The starting design was a 123-residue nanobody against Arabidopsis thaliana transcription initiation factor IIA subunit 2.

Target sequence: MATFELYRRSTIGMCLTETLDEMVQSGTLSPELAIQVLVQFDKSMTEALESQVKTKVSIKGHLHTYRFCDNVWTFILQDAMFKSDDRQENVSRVKIVACDSKLLTQ

Starting nanobody: EVQLVESGGRLVRTGGSLRLSCAASGFISSSYYMGWFRQAPGKEREVVAAIRLGSGSTWHADFVKGRFTISRDNAKNTVYLQMNSLKPEDTAVYYCAAWNFLSARRGSEFGYWGQGTQVTVSS

Structure prediction before any mutation:
């Protein structure tokens, strides 16, 4: 099963990656073990998001740009509104990155 | 596009010294590591040494304890591995690699790899 390394760019993923990088730089951690931790992080985030996150959100905004490259969509929305069952939030600019999960299982 | 080219691998006697070079073509950002891996016949590839390009911080595996030293030439995209007090167990193909932890994965997707250079240490 392929995994997304894109979650490393999330807030928690950036913290983990920076910490592991510091540990390798200080000599506390081998580069190979750092990669093993990151690969496990990718798997754990993928599994958790697929199985435990049930919240559905509608997003409405002005499509400023879009791009499809290397089987990855990128959308830039302006003045986006996020609406869920119990909350509505407005955001001036949103970047959405998406890919087909079927491409990742092969 | 980055290409890594190793050189310097050869036959040496036990106790000898050897210096490997890895020249990188193309741009590699300062957040990358460059380093050396080795693979002996019948064994898995293992990391030998690494250097972070931005900070210059180095890492060396315990099994090379003070015998090997990684360094770089800031004016050139070139990384060196100075190998002293060589032993027959150091015989392997030595690979140069460059990687960034934000995108590195296992195996061939680890980052950029060189073609390898053979080091043989005779008794």
């Amino acid at each position: 099963m392929a995994t997304f390394e894109l979650y490393r760019r999330s807030t928690i993923g950036m913290c983990l990656t920076e910490t592991l990088d510091e540990m390798v730089q200080s000599g506390t951690l081998s580069p190979e073990l750092a990669i093993q931790v990151l690969v496990q992080f990718d798997k754990s985030m993928t599994e958790a998001l697929e199985s435990q996150v049930k919240t559905k959100v509608s997003i409405k905004g002005h499509l400023h740009t879009y791009r499809f490259c290397d089987n990855v969509w990128t959308f830039i929305l302006q003045d986006a509104m996020f609406k869920s069952d119990d909350r509505q939030e407005n955001v001036s600019r949103v970047k959405i990155v998406a890919c087909d999960s079927k491409l990742l299982t092969q | 596009e980055v290409q890594l080219v190793e050189s310097g691998g050869r036959l040496v006697r036990t106790g000898g010294s050897l210096r490997l070079s890895c020249a990188a073509s193309g741009f590699i950002s300062s957040s990358y590591y460059m380093g050396w891996f080795r693979q002996a016949p019948g064994k898995e590839r293992e990391v030998v040494a690494a250097i972070r390009l931005g900070s210059g911080s180095t890492w060396h595996a315990d099994f090379v304890k003070g015998r090997f030293t990684i360094s770089r030439d800031n004016a050139k995209n070139t990384v060196y591995l100075q190998m002293n007090s060589l032993k027959p167990e150091d015989t392997a193909v030595y690979y140069c690699a460059a990687w960034n932890f934000l995108s590195a994965r296992r195996g061939s997707e680890f980052g950029y790899w060189g073609q390898g250079t053979q080091v043989t240490v005779s008794s």

Structures and outcomes alike came from computation, not from an assay. Numbering is sequential along each chain and follows no antibody scheme.

The nanobody sat on a mostly helical surface. From CDR3, its Phe101 lay among target Asp21, Val24, Pro31, Ala34, Ile35 and Leu38. Its Tyr33 (CDR1) and Arg52 (CDR2) both engaged target Asp21, while its Trp59 (CDR2) covered the target loop leading to Pro31. Each round made replacements in the best design so far, called the reference.

## Round 1: Y33E/T58W/W59Q

Binder Tyr33 hydrogen-bonded to target Asp21 and touched Val24, Thr58 grazed target Gln25, and Trp59 lay against target Gly27, Ser30 and Pro31. The predicted call on Y33E/T58W/W59Q was far worse, with no reliable pose. Removing two interface rings and putting an acid near target Asp21 were plausible causes, but could not be separated.

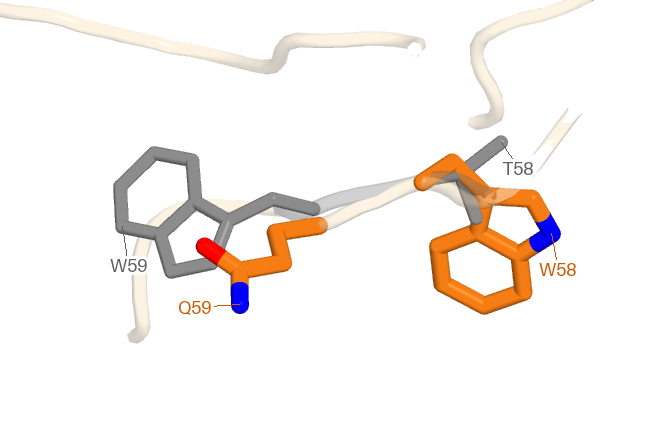
W59Q and T58W, with the old binder overlaid on the new pose; close-ups show old side chains in gray, new ones in orange and any target residues in blue. Each close-up shows one of several predicted models, with close polar atoms joined by dashes; the text counts only contacts that most of the models share.

## Round 2: Y33T/S57N/A104Y

Besides Tyr33, this round replaced binder Ser57, which touched target Gln25, and Ala104 in CDR3, whose backbone bonded to target Arg8. With Y33T/S57N/A104Y, the binder was predicted to grip far worse. It could not be placed confidently. Threonine may have been too short to reach target Asp21, or the new tyrosine too bulky.

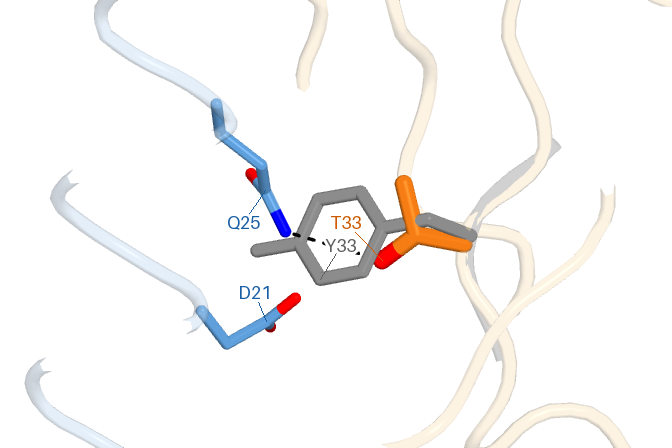
Y33T beside target Asp21 and Gln25, with the old binder overlaid.

## Round 3: S31T

Binder Ser31, in CDR1, had no consistent target contact. The predicted affinity with S31T roughly equalled that of the reference. Threonine found no steady partner either, which probably explained the indifference.

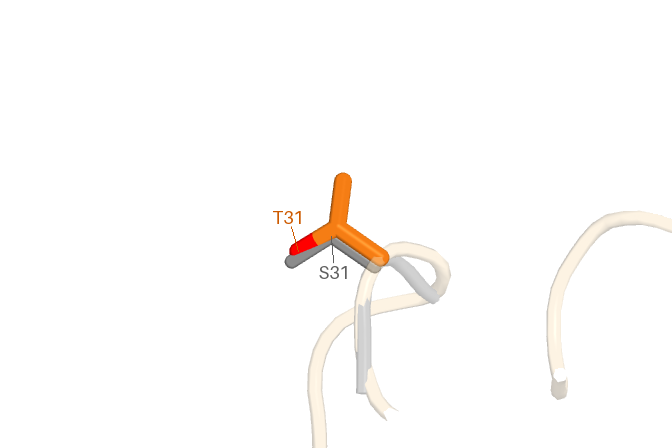
S31T, with no target residue near enough to draw.

## Round 4: L102Q

Binder Leu102, in CDR3, rested on target Thr17. Computed binding for L102Q was essentially unaltered. Glutamine kept that contact, suggesting that a side chain of similar size could serve without being hydrophobic.

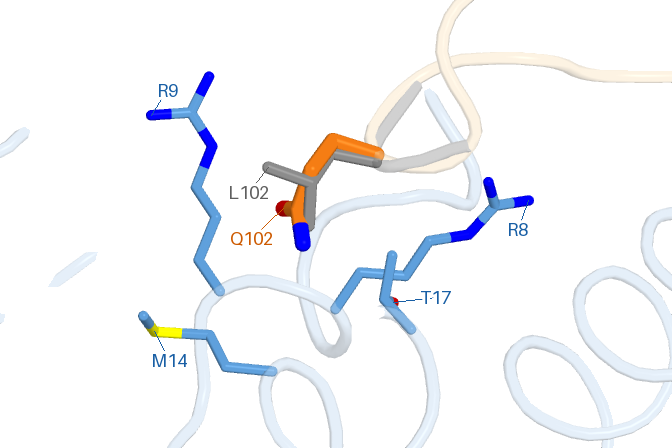
L102Q with target Arg8, Arg9, Met14 and Thr17.

## Round 5: R106T

Binder Arg106, in CDR3, touched target Val39 and sat near the like charge of target Lys43. The predicted call on R106T was no real difference. Threonine only brushed target Ile35 and Val39, so relief from repulsion may have been offset by lost packing.

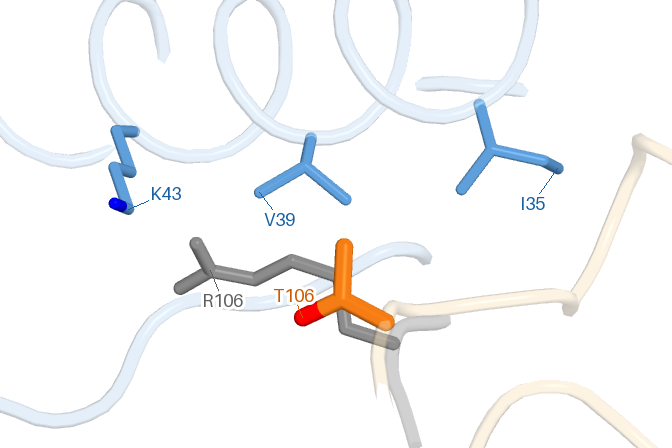
R106T with target Ile35, Val39 and Lys43.

## Round 6: S57I/W59H/F101A

Binder Ser57 and Trp59 met the target between Gln25 and Pro31, while Phe101 occupied the largely hydrophobic patch around target Ile35. With S57I/W59H/F101A, the modelled grip was far worse. No dependable pose emerged. Alanine probably left the patch uncovered, though the other replacements could have contributed.

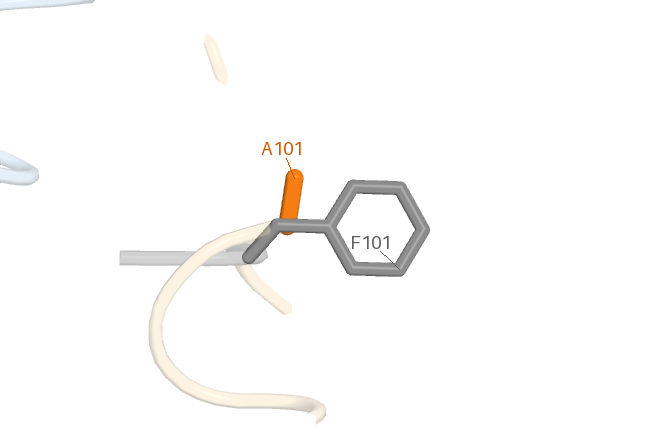
F101A, with the old binder overlaid and no target residue near enough to draw.

## Round 7: R52F/S55T/F101W

Binder Arg52 formed a salt bridge with target Asp21, and Ser55 hydrogen-bonded to target Gln25. Both CDR2 residues were replaced along with Phe101. The expected affinity with R52F/S55T/F101W trailed the reference's by a wide margin, and the placement was uncertain. Larger rings may have crowded the interface, but no single replacement could be blamed.

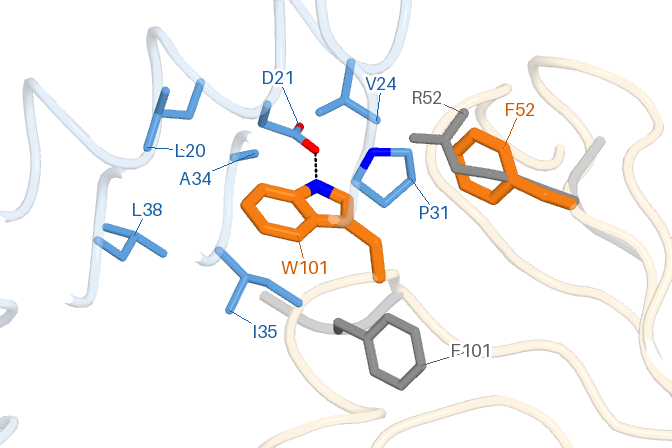
F101W and R52F near target Leu20, Asp21, Val24 and Ile35, with the old binder overlaid.

## Round 8: R52N/F101L/R106Y

These replacements took away the binder's Arg52 salt bridge, its Phe101 ring on the hydrophobic patch and its Arg106 charge near target Lys43. Computed binding for R52N/F101L/R106Y was far weaker. Without a trustworthy pose, contacts could not explain the loss, and a result for three replacements did not rule out each individually.

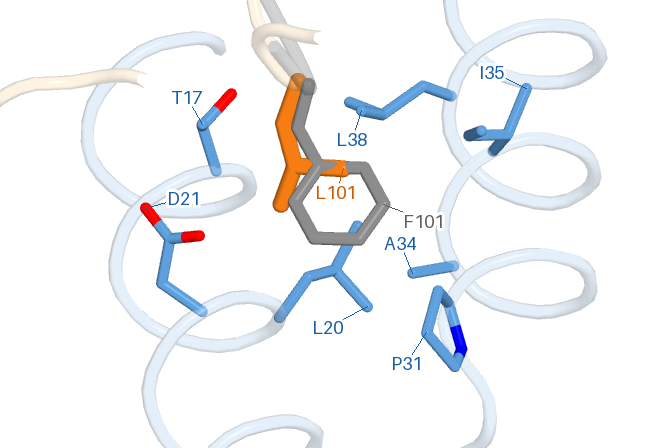
F101L with target Thr17, Leu20, Asp21, Ile35 and Leu38.

## Round 9: F101Q

Here binder Phe101, which lay against target Ala34, Ile35 and Leu38 among others, was replaced alone. The predicted call on F101Q was far worse, with no settled pose. A polar amide is costly to bury without hydrogen-bond partners, so this position probably needed a hydrophobic side chain.

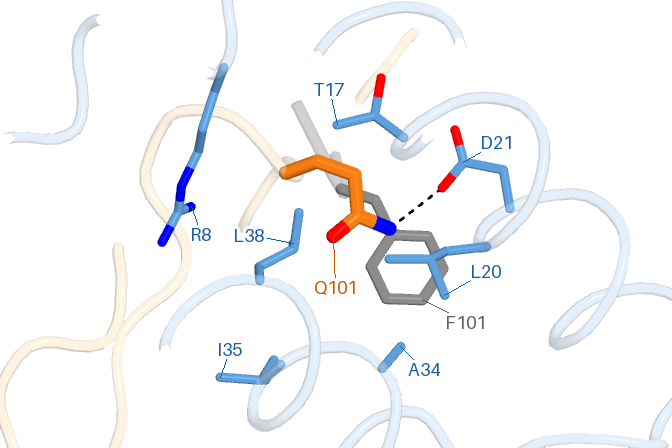
F101Q with target Arg8, Leu20, Asp21, Ile35 and Leu38.

## Round 10: L102W

Binder Leu102, lying against target Thr17, became tryptophan. With L102W, the binder was expected to hold the target far less well. Its placement was unreliable. Since glutamine had been tolerated, bulk was the likely problem.

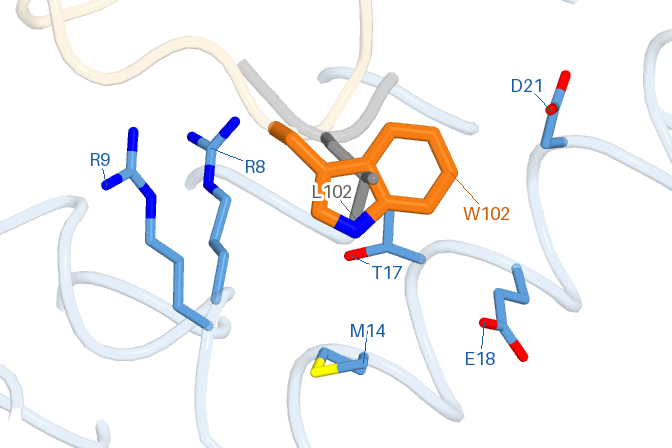
L102W with target Arg8, Arg9, Met14, Thr17, Glu18 and Asp21.

## Round 11: S103T

Binder Ser103, in CDR3, only skimmed target Glu5 and Arg8. The predicted affinity with S103T slightly exceeded that of the reference, until then still the starting design, and S103T was carried forward. Threonine also brushed target Arg9, but such faint contacts did not clearly explain the gain.

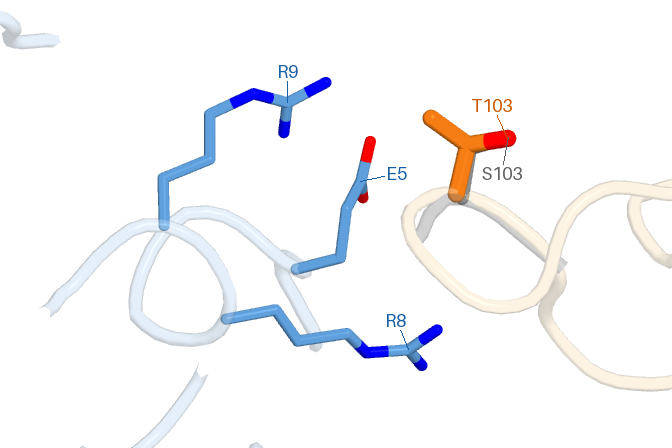
S103T with target Glu5, Arg8 and Arg9.

## Round 12: R52H

Binder Arg52 paired with target Asp21 and leaned on target Gln25. Computed binding for R52H was about unchanged, so the reference kept arginine. Histidine gave up the salt bridge but hydrogen-bonded to target Gln25, apparently an even exchange.

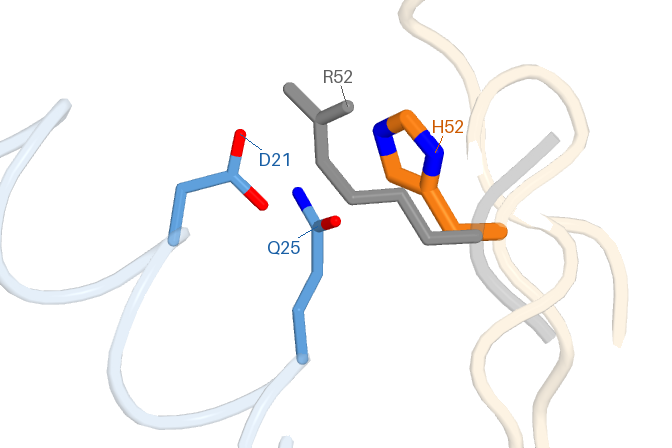
R52H with target Asp21 and Gln25.

## Round 13: S57G/F101L/R106L

Binder Ser57 touched target Gln25, Phe101 covered the hydrophobic patch, and Arg106 met target Val39. The predicted call on S57G/F101L/R106L was better, and all three entered the reference.

Leu101 kept the backbone bond to target Arg8 and the contacts with Asp21, Ile35 and Leu38, trading target Val24, Pro31 and Ala34 for Thr17 and Leu20. Leu106 settled against target Ile35 and Gln36. Gly57 made little contact, but its neighbor Thr58 gained backbone-to-backbone hydrogen bonds with target Gln25 and Gly27. Glycine may have let CDR2 approach more closely while the leucines suited the nonpolar surface, though none was tested alone. Leucine at 101 was evidently acceptable here, so the loss in round 8 probably depended on its companions.

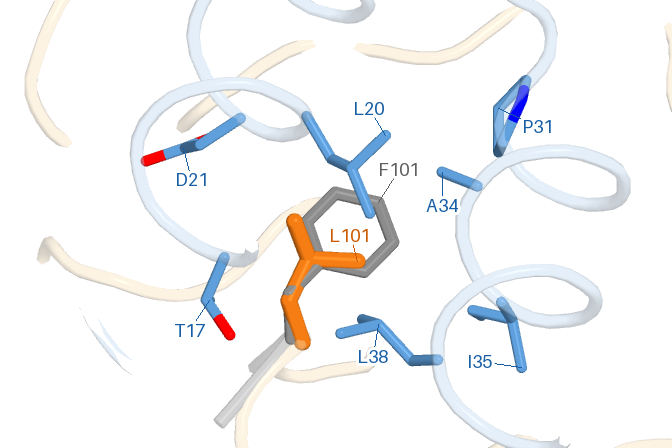
F101L among target Thr17, Leu20, Asp21, Ile35 and Leu38.

## Round 14: R52H/W99F/F110L

Binder Arg52 still paired with target Asp21. In CDR3, Trp99 touched target Pro31, and Phe110 touched target Glu32 and Ile35. With R52H/W99F/F110L, the binder was predicted to grip slightly better, and it became the reference.

His52 again bonded to target Gln25, Phe99 reached both target Pro31 and Ile35, and Leu110 hardly met the target. Because R52H alone had been neutral, the smaller CDR3 side chains may have supplied the gain, although the reference had changed in between.

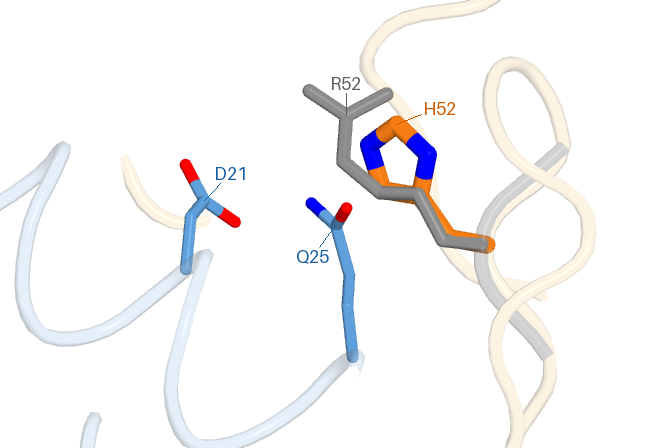
R52H beside target Asp21 and Gln25.

## Round 15: R105Y

Binder Arg105, in CDR3, made only glancing contacts, including with target Phe4, Glu5, Val39 and Asp42. The modelled affinity with R105Y slightly trailed that of the reference, so arginine stayed. Tyrosine rested against target Phe4 and Val39, but binder Glu109 came close to target Glu5. That repulsion, plus the loss of a positive charge near acidic residues, may have outweighed the packing.

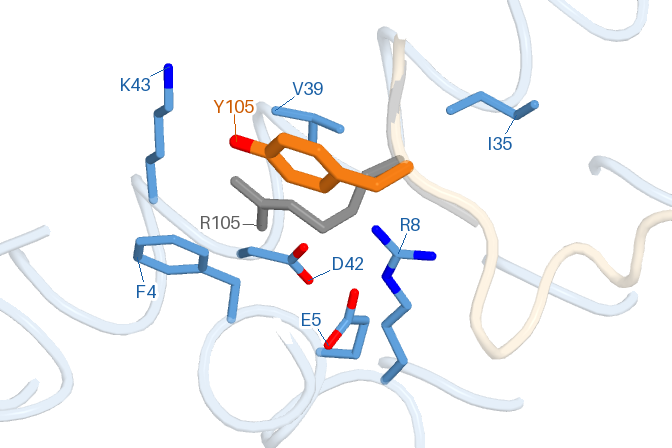
R105Y with target Phe4, Glu5, Val39 and Asp42.

## The resulting design

The overall best came from round 14 and carried R52H/S57G/W99F/F101L/S103T/R106L/F110L. It was predicted to bind far better than the start, with moderate confidence in its modelled interface.

Final nanobody: EVQLVESGGRLVRTGGSLRLSCAASGFISSSYYMGWFRQAPGKEREVVAAIHLGSGGTWHADFVKGRFTISRDNAKNTVYLQMNSLKPEDTAVYYCAAFNLLTARLGSELGYWGQGTQVTVSS

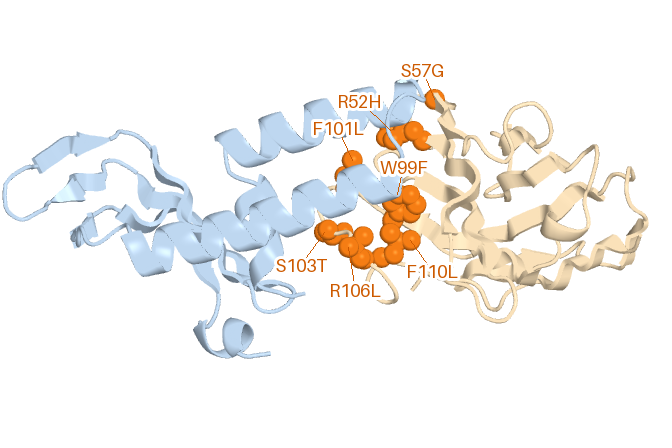
The final complex, with the target pale blue, the binder pale orange and side chains that differ from the start as orange spheres.

The predictions favored a binder that covered the surface around target Ile35 with hydrophobic side chains of moderate size: leucine at 101 and 106, and phenylalanine at 99. Polar contacts bordered that patch, with Tyr33 bonding to target Asp21, His52 and Ser55 to target Gln25, and the backbones of 101 and 104 to target Arg8. In CDR2, the favored design also combined Gly57, a Thr58 backbone bond to target Gln25, and Trp59 across the target loop.

The predictions argued most directly against a polar side chain such as glutamine at binder position 101 and the bulk of tryptophan at 102, and mildly against tyrosine at 105. They also favored keeping Tyr33 and Trp59, although those were only replaced in combinations.